Designing a minibinder against a HepT-like protein

Our target was a HepT-like domain-containing protein from Clostridia, possibly just one domain of it. The site was a mostly helical surface with an adjoining loop, offering small alanines, larger hydrophobic side chains, histidines and some positive charges.

Here is the target sequence: MTARERKIARLKRLISEINEDLRAIDQIAGKARALFEEVNARTGPVPDRDLMAMAAYLHHFYTGVESMFERISRQIDGGPVKAGDWHRELLRSMAVELEGLRPGVISRELMDELDEYRRFCHLFRHAYAGELRWLKMCHLAENMGDILGLLKSKMDQFKTFITGVIEELEKNIE

And here is the 63-residue starting binder: MTGMEKMAEFLLGEVERQTGNKELAERARRALERDPDFINALMSFFVTEDVEKLKRQVDEALS

The binder met this site mainly through its first and third helices. Every structure and outcome here was computed, with a prediction of the interface standing in for an experiment. Each variant was built on, and compared with, the best design so far, which I'll call the parent sequence.

We began with Q18V and V47F. The binder's Gln18 had no steady contact, while its Val47 rested against target Gln27, Ile28 and Tyr57. With these mutations, the complex was predicted to form far less readily. No reliable pose emerged. Phenylalanine may have been too bulky for the valine's place, though Q18V could also have contributed.

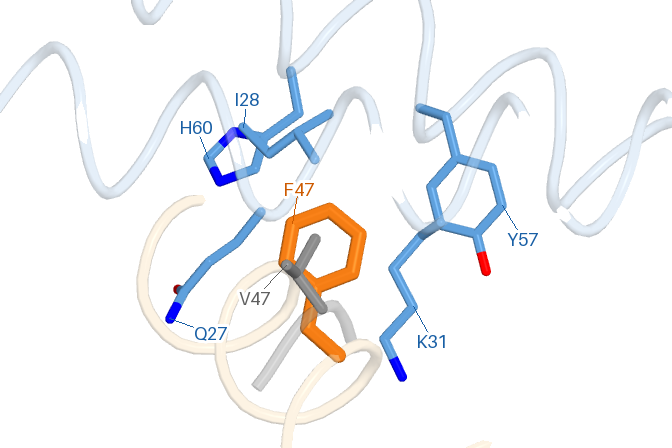
V47F beside target Gln27, Ile28 and Tyr57, with the old side chain gray, the new one orange and target residues blue, as in every close-up. Only one of the repeated predictions is pictured each time, with dashes for its possible hydrogen bonds; some don't hold up in repeat predictions, and the text doesn't count them.

Next came K6H, F10R and E49V. Binder Lys6 grazed target Met52 and Gly130, Phe10 lay against target Arg49, Met52 and Ala53, and Glu49 formed a salt bridge with target Lys31. Carrying these, the binder was expected to bind much less readily, and it could not be placed with confidence. Plausibly, putting a positive charge near target Arg49 while giving up a salt bridge was too costly.

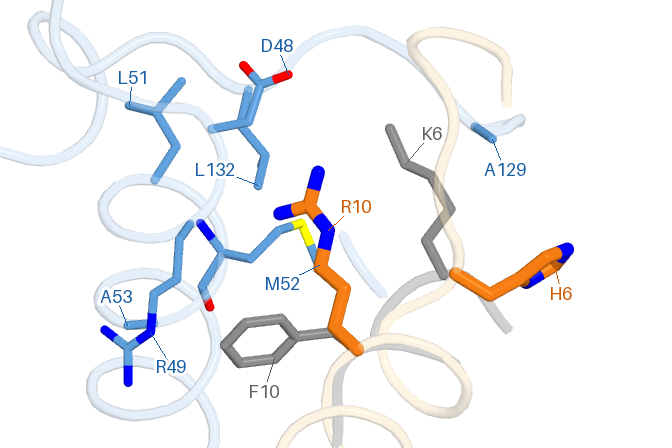
F10R and K6H, overlaid on the parent's pose, near target Arg49, Met52, Ala53 and Ala129.

E14S and M43P changed both contacting helices. Binder Glu14 made a salt bridge with target Arg49, and Met43 leaned on target His59 and His60. Under these mutations, the modelled interface became far weaker, with no dependable pose. Serine lacks the charge, and proline tends to disrupt a helix, so either could have been responsible.

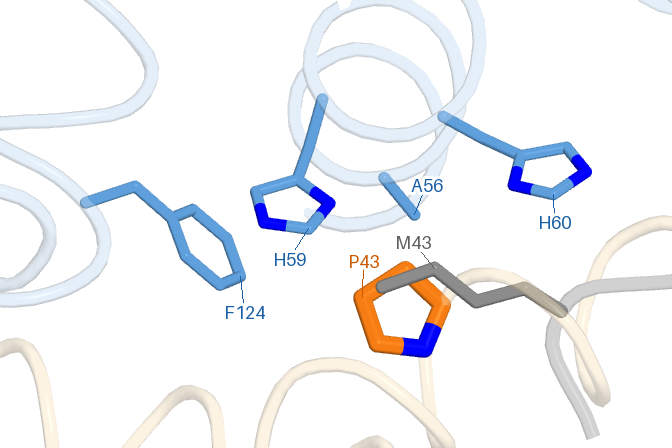
M43P near target Ala56, His59, His60 and Phe124.

F10S and E14Y replaced two binder residues that both met target Arg49, one by packing and one by charge. With this pair included, the binder was predicted to fall far behind the parent sequence. Its position was left uncertain, perhaps because it had lost hydrophobic cover and an ion pair together.

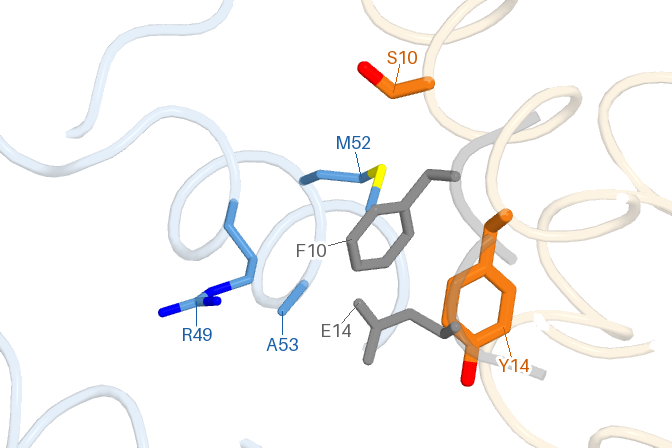
F10S and E14Y beside target Arg49, Met52 and Ala53.

Then we had M1R and F46W. Binder Met1 brushed target Tyr128 and Ala129, while Phe46 sat against target Ala53, Ala56 and Tyr57. The computed outcome for engagement of the target was a large loss. There was no trustworthy pose to inspect, but tryptophan's larger ring may not have fitted over those alanines.

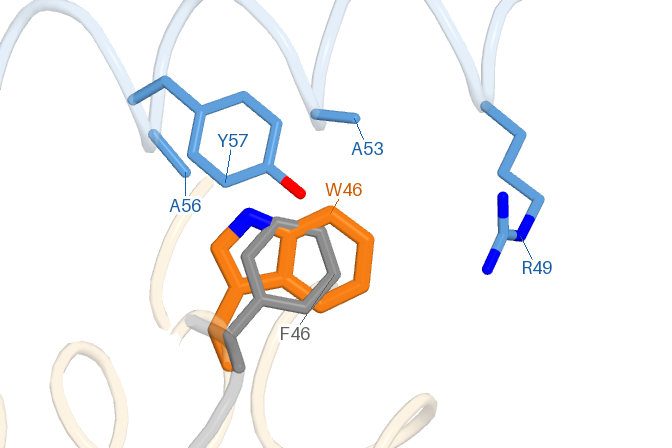
F46W near target Ala53, Ala56 and Tyr57.

M1L and E14K revisited the binder's lightly touching first residue and its salt bridge to target Arg49. Against the parent sequence, predicted binding was far weaker. Neither new residue held a steady contact, and binder Arg17 no longer lay near target Arg49. Charge reversal was the likelier cause, since lysine would repel the arginine that glutamate had attracted.

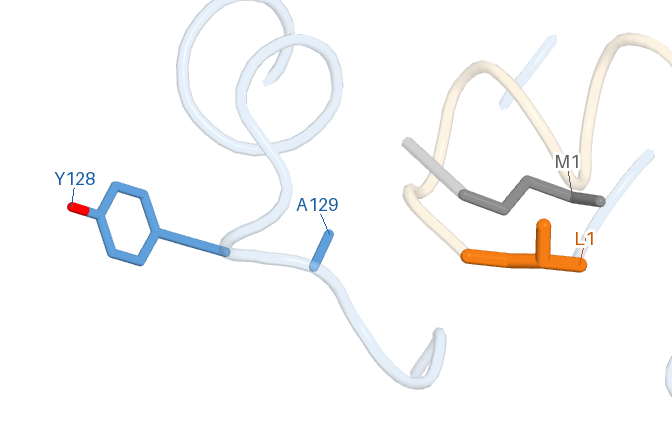
M1L beside target Tyr128 and Ala129.

F46Y added a hydroxyl to the binder ring lying on target Ala53, Ala56 and Tyr57, and T48N replaced a threonine that skimmed target Gln27. This complex was predicted to form much less readily. Asn48 still skimmed the glutamine, while Tyr46 kept target Ala53 and Tyr57 but lost Ala56. The hydroxyl may have been awkward to bury there, although the two mutations were not separated.

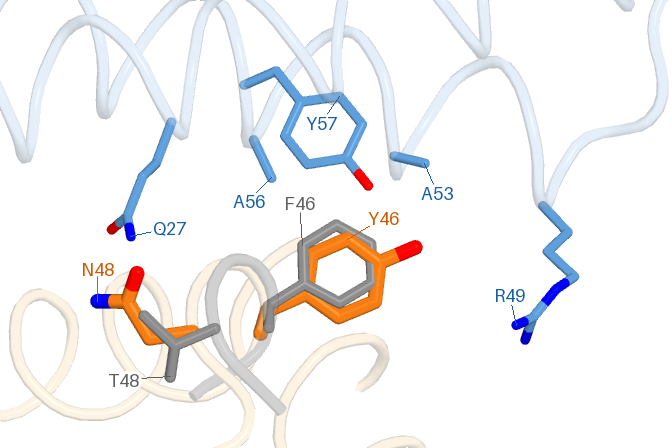
F46Y and T48N near target Gln27, Ala53, Ala56 and Tyr57.

E14D, R17Y and M43Y came together. Binder Glu14 paired with target Arg49, Arg17 sat near that same positive charge, and Met43 touched target His59 and His60. So changed, the binder was expected to bind less readily. Yet Asp14 kept the salt bridge, Tyr17 removed the like charge without making a steady contact, and Tyr43 added packing on target Ala56 and a hydrogen bond to His59. These contacts did not explain the loss.

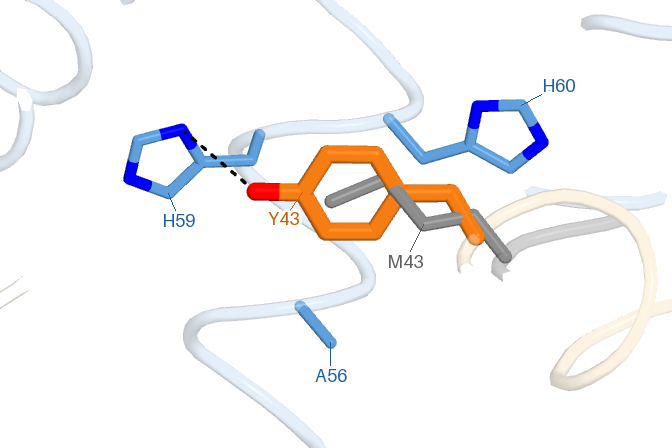
M43Y beside target Ala56, His59 and His60.

F10L and T48D altered the binder ring on target Arg49, Met52 and Ala53 and the threonine at the edge of target Gln27. Under this pair, the modelled interface became far weaker, and no convincing pose was found. Leucine is hydrophobic but may have lacked the broad face needed here; the new aspartate was also a suspect.

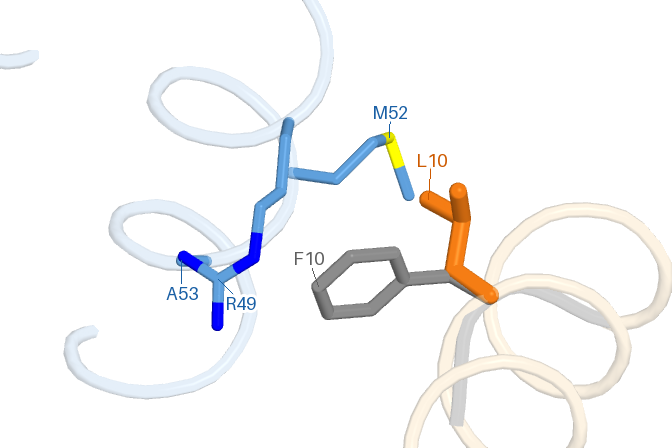
F10L, overlaid on the parent's pose, near target Arg49, Met52 and Ala53.

Next were F46L and S63Q. Binder Phe46 covered target Ala53, Ala56 and Tyr57, and the terminal Ser63 had no steady contact. With both included, the binder was predicted to outbind the parent sequence, and this variant became the new parent. Leu46 touched only target Tyr57, and Gln63 stayed off the interface, so the contacts offered no explanation for the gain.

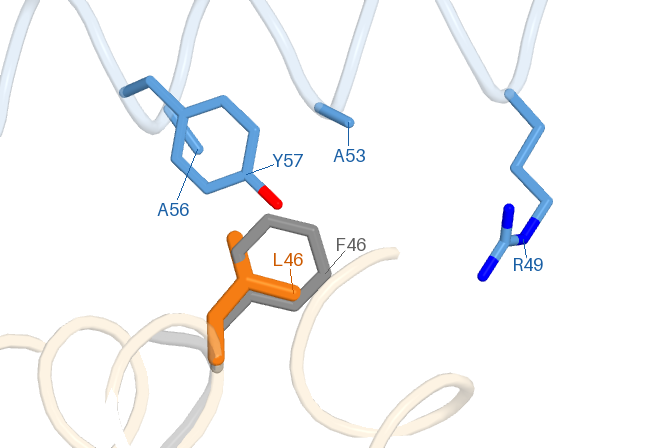
F46L near target Ala53, Ala56 and Tyr57.

G3K, M4D and K6L rewrote the start of the first helix. Binder Gly3 made a backbone hydrogen bond with target Ala127, Met4 rested on target His59, Phe124 and Arg125, and Lys6 now lay against target Met52 and Ala129. The predicted outcome was a large loss. Lys3 packed against target Phe124, Ala127 and Tyr128 without that hydrogen bond, Asp4 kept only Arg125, and Leu6 only Ala129. Binder Met43 gained target Ala56, but that probably could not offset the lost backbone bond and methionine packing.

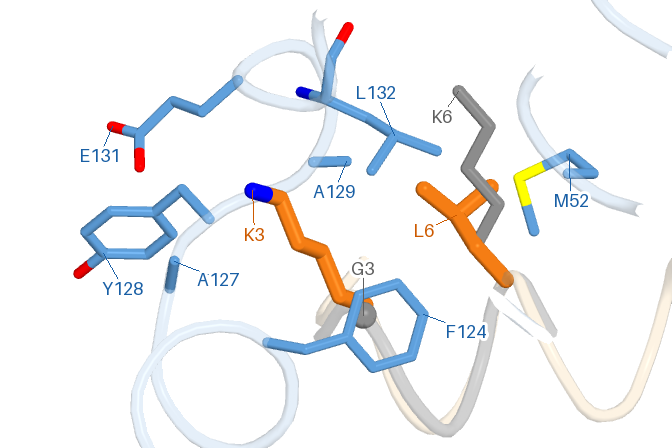
G3K and K6L near target Met52, Phe124, Ala127, Tyr128 and Ala129.

R17K and S44W changed the binder arginine near target Arg49 and a serine that just reached target His60. Compared with the parent sequence, modelled binding was weaker. Lys17 preserved the like charge, while Trp44 packed against target Ala24, Ile28 and His60 and hydrogen bonded to the histidine. Binder Lys6 lost target Ala129, so the bulky ring may have nudged the binder out of place.

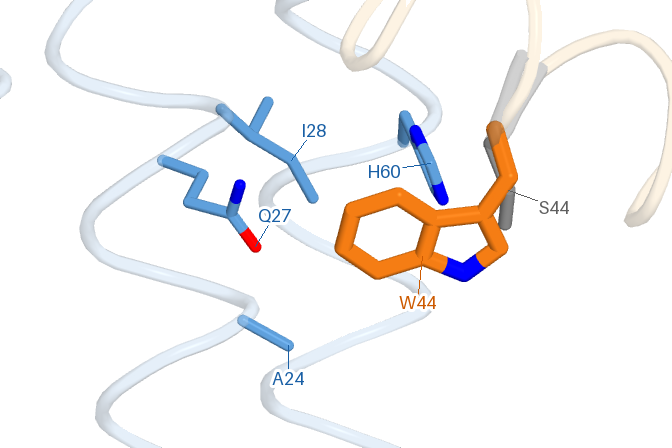
S44W beside target Ala24, Ile28 and His60.

E14A and R17S removed both binder charges near target Arg49, the attractive one and the repulsive one. The complex was predicted to form less readily. Neither small residue held a steady contact, suggesting that the salt bridge was worth more than relief from the repulsion.

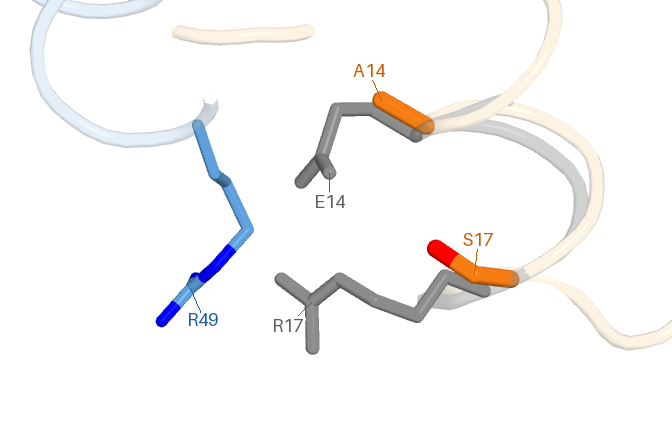
E14A and R17S near target Arg49.

E14D and R17K kept those same two charges beside target Arg49, on shorter side chains. With them, the binder was expected to bind less readily. Lys17 stayed near the arginine, Asp14 lost steady contact, and the bridge from binder Glu49 to target Lys31 disappeared. Aspartate had reached target Arg49 in an earlier variant, so it may simply have done so less reliably than glutamate.

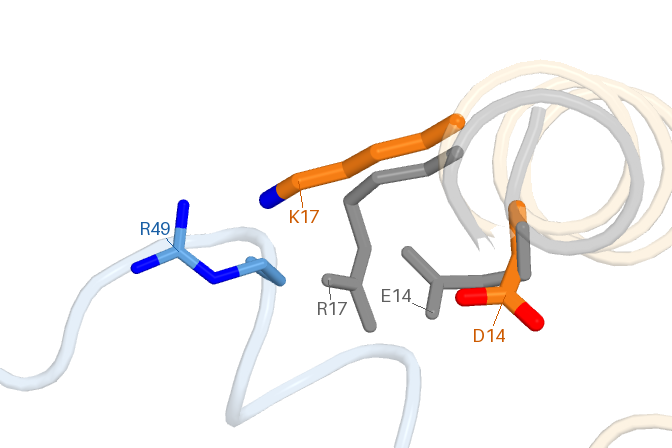
R17K and E14D near target Arg49.

M43E replaced the binder methionine on target His59 and His60, while L46F restored the ring where leucine touched only target Tyr57. Under these mutations, the modelled interface became stronger, and the variant became the parent sequence. Glu43 packed against and hydrogen bonded to both histidines, and Phe46 regained target Ala53 and Ala56. Binder Met4 gained a backbone hydrogen bond with target Phe124, Met7 traded target Ala55 for His59, Lys6 lost target Ala129, and Glu49 lost its salt bridge. The new bonds and restored packing probably outweighed those losses.

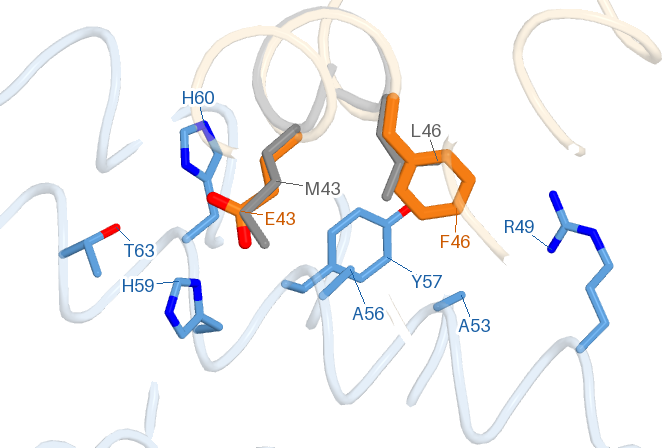
M43E and L46F near target Ala53, Ala56, Tyr57, His59 and His60.

Then came Q18R, E43F and S44T. Binder Gln18 had no steady contact, Glu43 bonded to the target histidines, and Ser44 grazed target His60. With all three included, the binder was predicted to outbind the parent sequence, which it then replaced. Phe43 gave up the hydrogen bonds but packed across target Ala56, His59 and His60, and binder Met7 returned from target His59 to Ala55. Thr44 still grazed target His60, and Arg18 added a like charge near target Arg49. Aromatic packing was a plausible source of the gain, though it was not isolated.

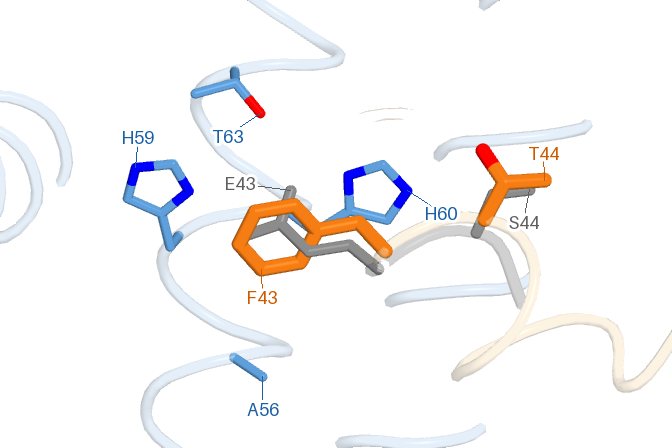
E43F and S44T beside target Ala56, His59 and His60.

M1R and F43L changed the binder methionine that brushed target Ala129 and the ring spanning target Ala56, His59 and His60. The computed outcome for engagement was a loss. Arg1 still brushed the alanine, but Leu43 missed target His59, and binder Met7 shifted toward that histidine and off target Met52. Leucine probably covered this patch less completely.

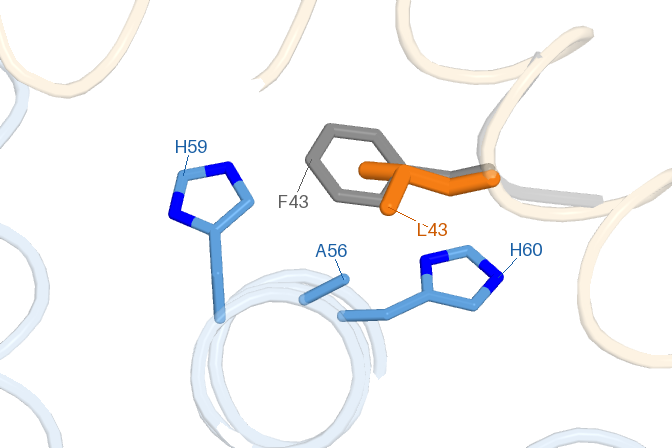
F43L beside target Ala56, His59 and His60.

The best design therefore differed from the start by Q18R, M43F, S44T and S63Q. It had a confidently modelled interface and was predicted to bind far better than the starting binder.

Here is its sequence: MTGMEKMAEFLLGEVERRTGNKELAERARRALERDPDFINALFTFFVTEDVEKLKRQVDEALQ

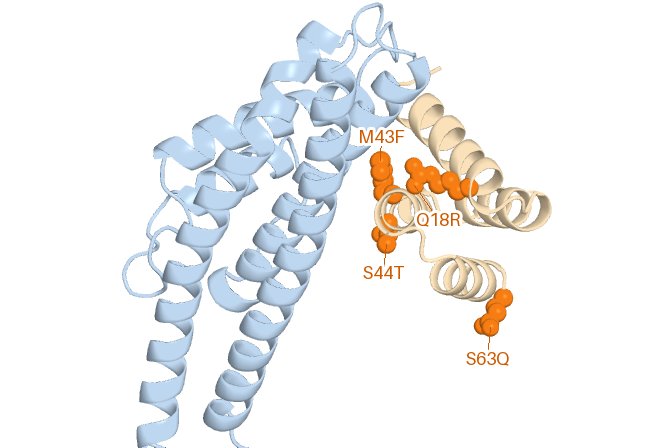
The final complex, with the target pale blue, the binder pale orange and side chains that differ from the start as orange spheres.

So what did this target want? Bearing in mind that mutations always came in groups, the predictions favored a hydrophobic face with a charged anchor. On the binder's first helix, Met4 and Met7 shared target Phe124, Phe10 covered target Met52 and Ala53, and Glu14 paired with target Arg49. Every variant replacing Phe10 or Glu14 fared worse. On the third helix, they favored phenylalanine at 43 against the target histidines, with glutamate also appearing in an improved variant, phenylalanine or leucine at 46 against target Tyr57, and the compact Val47 against target Ile28.

The predictions argued against tryptophan or tyrosine at binder position 46, proline, tyrosine or leucine at 43, large rings at 44 or 47, and disturbing Gly3, Met4 and Lys6 together. They tolerated positive charges at binder positions 17 and 18 and the loss of the salt bridge to target Lys31, provided, it seemed, that the hydrophobic packing and the Glu14 anchor stayed in place.